# Mutating a helical minibinder against phenolic acid decarboxylase

The surface of phenolic acid decarboxylase covered by this binder is assembled from loops, short helices and part of a strand, with hydrophobic side chains lying among histidines and charged groups. The binder, a 63-residue miniprotein, lays two helices across it. All structures and binding effects described here are inferred by computation, not observed in experiments.

Target sequence: MENFIGSHMIYTYENGWEYEIYIKNDHTIDYRIHSGMVAGRWVRDQEVNIVKLTEGVYKVSWTEPTGTDVSLNFMPNEKRMHGIIFFPKWVHEHPEITVCYQNDHIDLMEESREKYETYPKYVVPEFAEITFLKNEGVDNEEVISKAPYEGMTDDIRAGRL

Starting binder sequence: GAEEEAEDILAEARFYLNWVRRNADINDPISREALRIQLESLRRRLEDALERMREERRRRRRR

Co-folded model of the target and the binder:
């Protein structure tokens, strides 16, 4: 678990979505979405469940204020992961509501969850390749500290961020 | 500093507007309301950052 906690990763799903995650501590992540239907979304202090399933395999799972459920399995030594996202119907139909710094808009997320339809959920299971991996230490608030911008993943990979 | 924060907010706004141009249906009332809320939030944040920049510059000049 120690080498996994503090991991800062960028991974690309087979469907083309590029996501960034920081395992801030043993119960919290930050994440930032760089491409795909929800590109622009970023979140800090998302409470998660983290389990070491076996040597080199880590499961990270959470529910978002929107009602979106996420479960990810990371295999960092193999530079692979598999994720499954269960999007509420309204999130899939109106992703623009969620494309923001969600921490500033929790009321909007929760109100939308109550107002709009959750079912049927749109389910996206997919493998991704981990294309960036660096341990940034525990509770590092500088790792994901601002919204995505065009070219940010290049800057991250180059160590300019 | 406040100047860097303002630049970050502008970059965020550009990213969001580009996403909107590619993906959003601006004729959909739900989409329009979401856009209004998000753009208003960005505007308010930028105004706050610019005011802090003016305060920092005033303080440095010792007026």
């Amino acid at each position: 678990m120690e080498n996994f906690i503090g991991s800062h990763m960028i991974y690309t799903y087979e469907n083309g979505w590029e996501y960034e995650i920081y395992i801030k501590n043993d119960h919290t992540i930050d994440y930032r979405i760089h491409s795909g239907m929800v590109a622009g979304r970023w979140v800090r202090d998302q409470e998660v469940n983290i389990v070491k399933l076996t040597e080199g395999v880590y499961k990270v799972s959470w529910t978002e204020p929107t009602g979106t459920d996420v479960s990810l399995n990371f295999m960092p030594n193999e530079k692979r992961m598999h994720g499954i996202i269960f999007f509420p119907k309204w999130v899939h139909e109106h992703p623009e509501i969620t494309v923001c710094y969600q921490n500033d808009h929790i009321d909007l997320m929760e109100e939308s969850r109550e107002k709009y339809e959750t079912y049927p959920k749109y389910v996206v299971p997919e493998f991704a390749e981990i294309t960036f991996l660096k341990n940034e230490g525990v509770d590092n608030e500088e790792v994901i500290s601002k919204a995505p911008y065009e070219g940010m993943t290049d800057d991250i990979r180059a160590g300019r961020l | 500093g406040a100047e860097e924060e303002a630049e970050d907010i502008l970059a965020e706004a550009r990213f969001y507007l580009n996403w909107v141009r590619r993906n959003a249906d601006i004729n959909d009332p739900i989409s329009r309301e979401a856009l209004r809320i998000q753009l208003e939030s960005l505007r308010r944040r930028l105004e706050d950052a610019l005011e802090r920049m003016r305060e920092e510059r005033r303080r440095r000049r010792r007026r």

Each step mutates the template, meaning the best design so far, and is compared with it.

## 1. p.Ala34His

If p.Ala34His is made, binding is predicted to be severely compromised. Ala34, in the binder's second helix, packs against target Glu96 and Ile97, whereas the histidine variant cannot be placed on the target with confidence. An imidazole ring is plausibly too bulky for a space that suits a methyl group. The starting design remains the template.

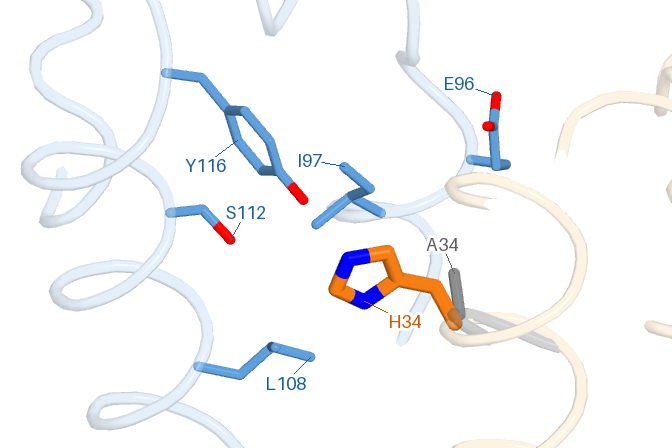
The p.Ala34His site near target Glu96, Ile97 and Leu108, with the old side chain gray, the new one orange and target residues blue. Here and below, any dashes link polar atoms that lie close in one sampled model; the text follows the consensus of the predictions, so the two can differ.

## 2. p.Ala11Leu + p.Phe15Leu

The p.Ala11Leu + p.Phe15Leu variant is expected to bind far more weakly than the template. In the binder's first helix, Ala11 only grazes target Tyr149, while Phe15 rests on Ala39, Gly40, Pro148 and Tyr149. The variant has no reliable pose. Crowding at position 11 or loss of the flat ring at 15 could be responsible, and both mutations are dropped.

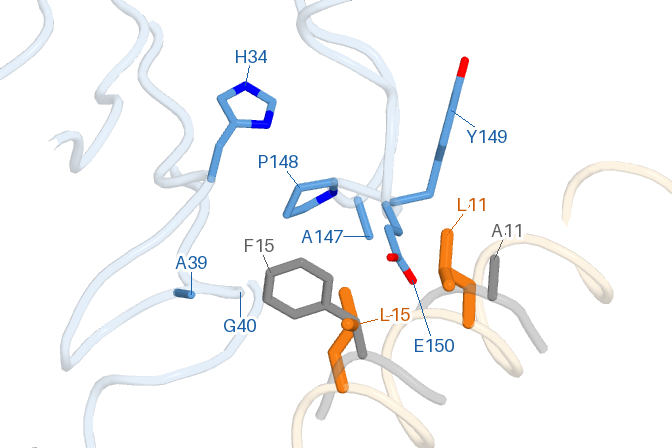
The p.Ala11Leu + p.Phe15Leu sites beside target Ala39, Gly40, Pro148 and Tyr149.

## 3. p.Asp8Asn

In the prediction, p.Asp8Asn seems to hurt binding badly. Asp8, in the first helix, forms a salt bridge with target Lys146, and with asparagine there no confident complex emerges. Because the amide keeps roughly the same shape but lacks the charge, the ion pair is probably what matters. Asp8 stays.

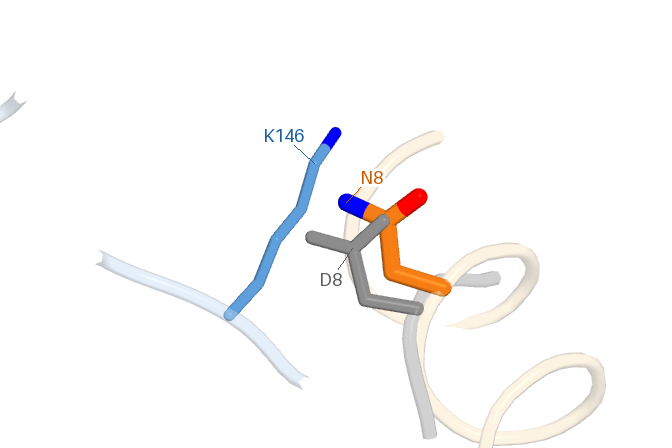
The p.Asp8Asn site with target Lys146.

## 4. p.Ile30Met + p.Ile37Leu

As long as p.Ile30Met + p.Ile37Leu is included, the binder is expected to fall far short of the template. Both positions lie in the second helix, where Ile30 meets target His94 and Tyr116 and Ile37 meets Leu108. The variant's placement is uncertain. The replacements are still hydrophobic, which suggests that shape matters, although neither can be blamed individually. Both isoleucines are retained.

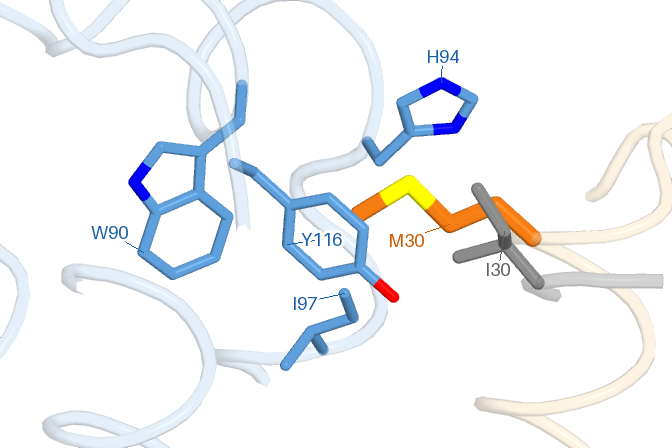
The p.Ile30Met site among target Trp90, His94, Ile97 and Tyr116.

## 5. p.Ser31Ala

With p.Ser31Ala, binding is predicted to improve. Ser31, in the second helix, hydrogen-bonds to target Glu96 and packs against it; alanine keeps only the packing. Meanwhile, binder Tyr16 gains a hydrogen bond to the Glu96 backbone. The serine hydroxyl thus appears dispensable, and alanine may help by stabilizing the helix or letting it settle differently. This variant becomes the template.

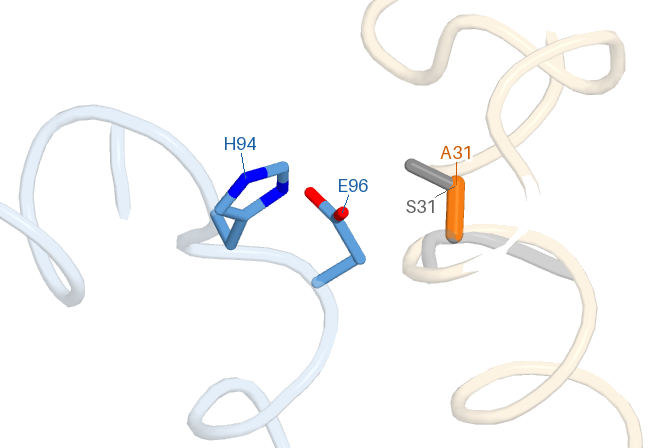
The p.Ser31Ala site beside target His94 and Glu96.

## 6. p.Asp28Ser

The p.Asp28Ser variant is predicted to show weaker binding than the template. Asp28, in the loop between the binder's helices, lies near the similarly charged target Glu96. Serine removes that pairing and merely brushes His94, and binder Tyr16 loses its bond to the Glu96 backbone. Relieving repulsion ought to help, so the local contacts explain little; perhaps aspartate supports the loop's conformation. Asp28 is kept.

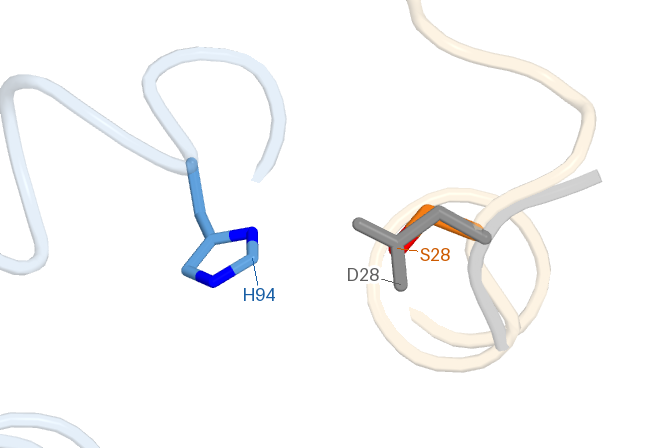
The p.Asp28Ser site with target His94.

## 7. p.Glu12Ile

Computationally, p.Glu12Ile appears very damaging to binding. Glu12, in the first helix, packs against target Ala147, but the isoleucine variant finds no dependable pose. That modest contact hardly accounts for so large a loss, though a branched hydrocarbon may be a poor substitute for a flexible acid here. The template is unchanged.

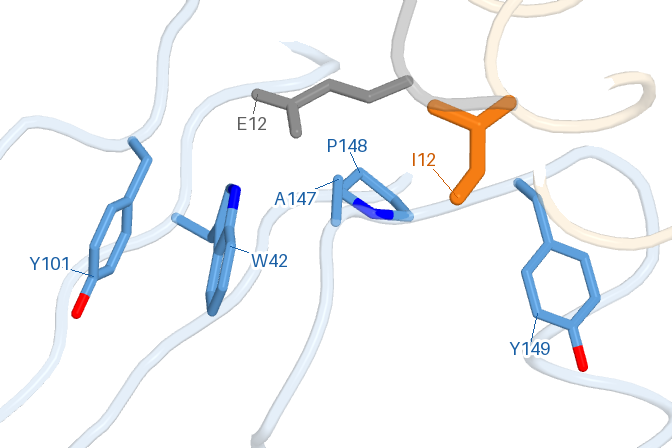
The p.Glu12Ile site near target Trp42, Tyr101 and Ala147.

## 8. p.Tyr16Asn

While it carries p.Tyr16Asn, the binder is predicted to underperform the template. Tyr16, in the first helix, lies against target Val99 and hydrogen-bonds to the Glu96 backbone, whereas the shorter asparagine scarcely reaches Gly40. Binder Gln38 picks up a bond to the Glu96 backbone but loses its hold on His105, and binder Ala34 parts from Glu96. The ring seems to help seat both helices, and the mutation is discarded.

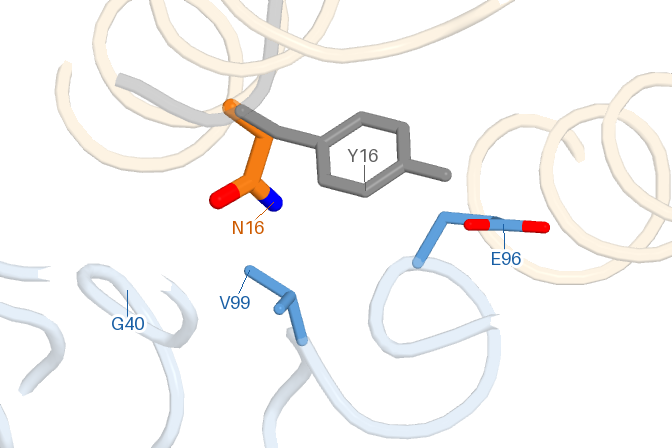
The p.Tyr16Asn site with target Gly40, Glu96 and Val99.

## 9. p.Gln38Asn

If p.Gln38Asn is introduced, binding is expected to improve. Gln38, in the second helix, packs on target Cys100 and His105 and hydrogen-bonds to His105 and the Ile97 backbone. Asparagine retains only the His105 bond. Elsewhere, binder Tyr16 loses its bond to the Glu96 backbone, while binder Glu12 gains packing and a hydrogen bond with target Trp42. The shorter amide may therefore allow a better overall fit. The template now carries Ala31 and Asn38.

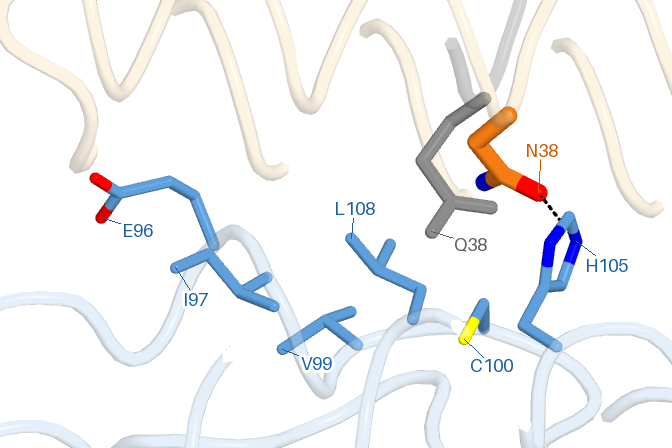
The p.Gln38Asn site among target Ile97, Val99, Cys100 and His105.

## 10. p.Ile30Phe

The p.Ile30Phe variant is predicted to bind much more weakly than the template. Binder Ile30 by now contacts target His94, Ile97 and Tyr116, and phenylalanine touches the same residues. Binder Asp28 gains a hydrogen bond to His94, but Glu12 loses both its bond and its packing with target Trp42. The larger ring may shift the binder enough to disturb that distant contact. Ile30 stays.

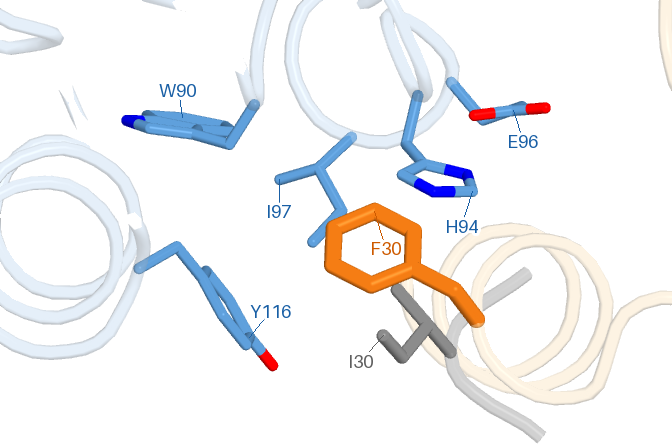
The p.Ile30Phe site beside target His94, Ile97 and Tyr116.

## 11. p.Ile30Phe + p.Ser41Asp

The combination p.Ile30Phe + p.Ser41Asp seems, in the model, to hurt binding greatly. Phe30 contacts target His94 and Tyr116 but misses Ile97. Ser41, in the second helix, barely reaches target Asp104 and His105, and its replacement brings a negative charge close to Asp104. Binder Asn38 gains a bond to the Val99 backbone, but Glu12 leaves Trp42 and Tyr16 leaves Val99. Since Phe30 alone fares very poorly, any cost of the repulsion remains unresolved. Neither mutation is kept.

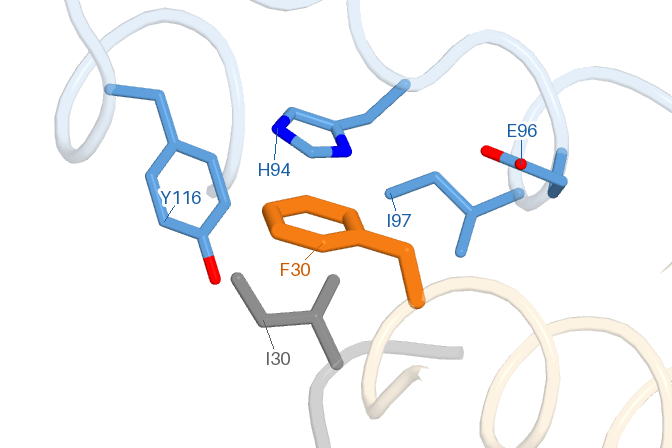
The p.Ile30Phe site with target His94, Glu96, Ile97 and Tyr116.

## 12. p.Phe15Gln

So long as p.Phe15Gln is present, the binder is expected to trail the template. Binder Phe15 spans target Ala39, Gly40, Pro148 and Tyr149, whereas glutamine makes only glancing contact with Pro148. A flexible polar chain probably cannot cover this largely nonpolar patch as a ring does. Phe15 is retained.

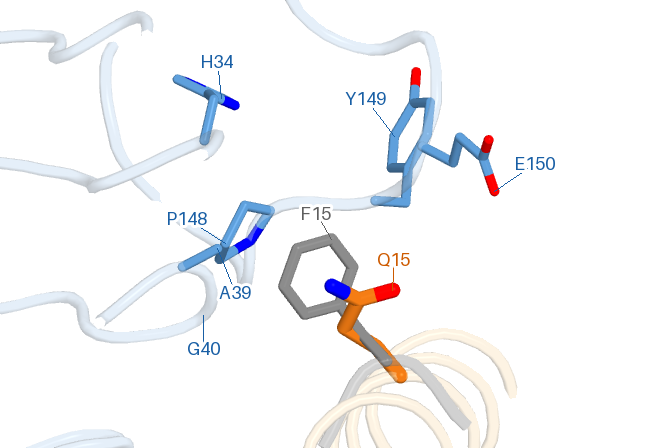
The p.Phe15Gln site facing target Ala39, Gly40, Pro148 and Tyr149.

## 13. p.Ile30Thr

If p.Ile30Thr is made, predicted binding stays about the same. Threonine keeps isoleucine's contact with target His94 but gives up Ile97 and Tyr116, while binder Asn38 gains a hydrogen bond to the Val99 backbone. That bond may offset the lost packing, or the position may simply tolerate a compact, β-branched residue. With no clear gain, the template keeps Ile30.

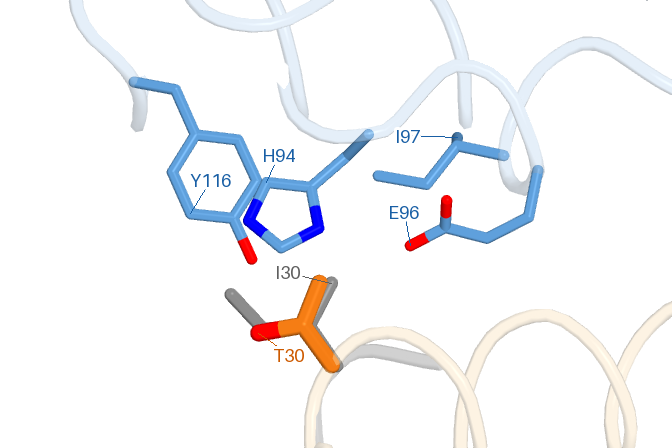
The p.Ile30Thr site near target His94, Ile97 and Tyr116.

## 14. p.Phe15Trp + p.Ile30Leu

The p.Phe15Trp + p.Ile30Leu variant is predicted to show far weaker binding than the template. It alters both the ring over target Ala39, Gly40, Pro148 and Tyr149 and the side chain against His94, Ile97 and Tyr116, and no trustworthy pose results. The indole may be too large, or leucine may branch in the wrong place; the pair cannot distinguish these explanations. Both are set aside.

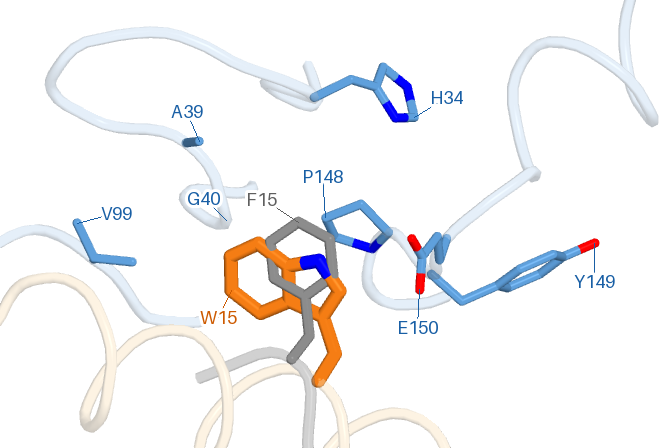
The p.Phe15Trp site with target Ala39, Gly40, Pro148 and Tyr149.

## 15. p.Tyr16Phe + p.Ser41Asn

By prediction, p.Tyr16Phe + p.Ser41Asn seems to help binding. Phe16 preserves the packing on target Val99, shedding a hydroxyl that no longer bonds to the target. Where Ser41 hardly made contact, Asn41 packs on target Asp104 and His105 and hydrogen-bonds to Asp104, as a neutral amide can without charge repulsion. Binder Asn38 also gains the bond to the Val99 backbone. Neither mutation is tested alone, so the credit is shared, and both enter the template.

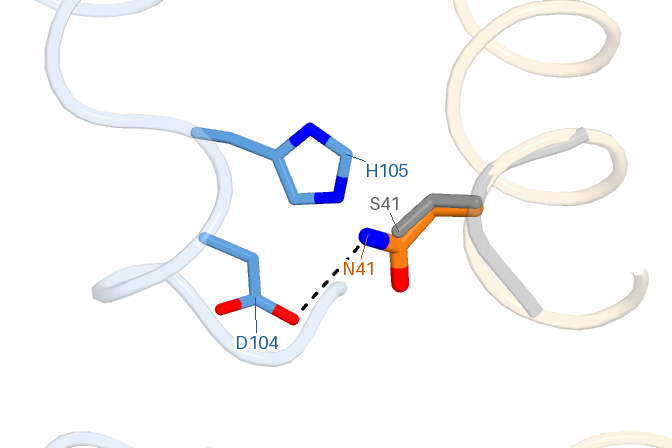
The p.Ser41Asn site beside target Asp104 and His105.

## 16. p.Glu12Arg

As long as p.Glu12Arg is included, the binder is predicted to underperform the template by a wide margin. Binder Glu12 hydrogen-bonds to target Trp42 and packs against Trp42 and Ala147; with arginine, the complex cannot be modelled confidently. Like isoleucine, arginine lacks a carboxylate to accept that bond, although isoleucine fares badly even before the bond appears, so charge or shape probably matters too. Glu12 stays.

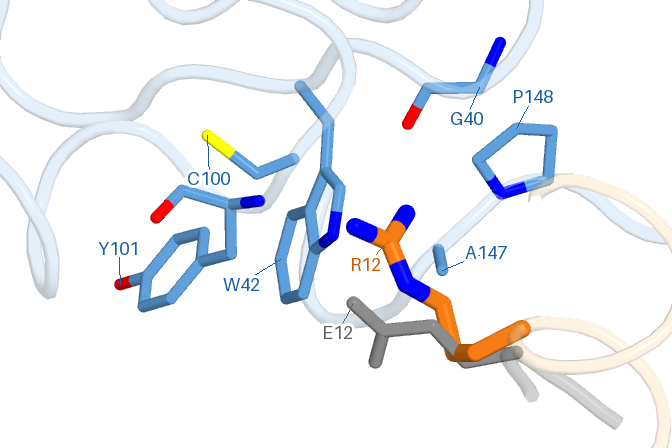
The p.Glu12Arg variant laid onto the earlier design's pose, near target Trp42, Tyr101 and Ala147.

## The resulting design and the target's preferences

The best design is that of step 15, carrying p.Tyr16Phe + p.Ser31Ala + p.Gln38Asn + p.Ser41Asn. Its interface is modelled with confidence, and it is predicted to bind far better than the starting design.

Final binder sequence: GAEEEAEDILAEARFFLNWVRRNADINDPIAREALRINLENLRRRLEDALERMREERRRRRRR

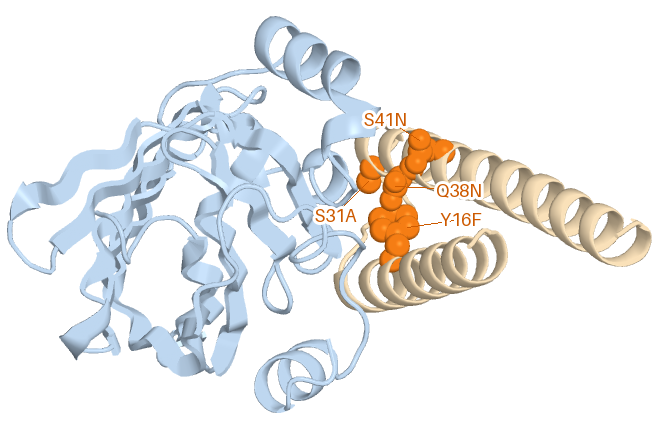
The final complex, with the target pale blue, the binder pale orange and side chains that differ from the start shown as orange spheres.

On the binder's first helix, the predictions favor acids followed by aromatic rings. Asp8 pairs with target Lys146, and Glu12 meets Trp42 and Ala147. Phe15 covers the patch around Gly40 and Pro148, and a ring at 16 covers Val99. Trp19, never varied, bonds to the target's Met37 backbone and packs on Glu96 and Val99.

On the second helix, they favor compact side chains: isoleucine or threonine at 30 against target His94, alanine at 31 and 34 against Glu96, and short neutral amides at 38 and 41. In the final model, Asn38 bonds to the Val99 backbone and packs on Cys100, while Asn41 engages Asp104 and His105. Ile37, changed only as part of a pair, rests on Leu108.

The predictions argue against removing the acids at 8, 12 or 28, replacing the rings at 15 or 16 with polar amides, and placing bulky rings at 30 or 34.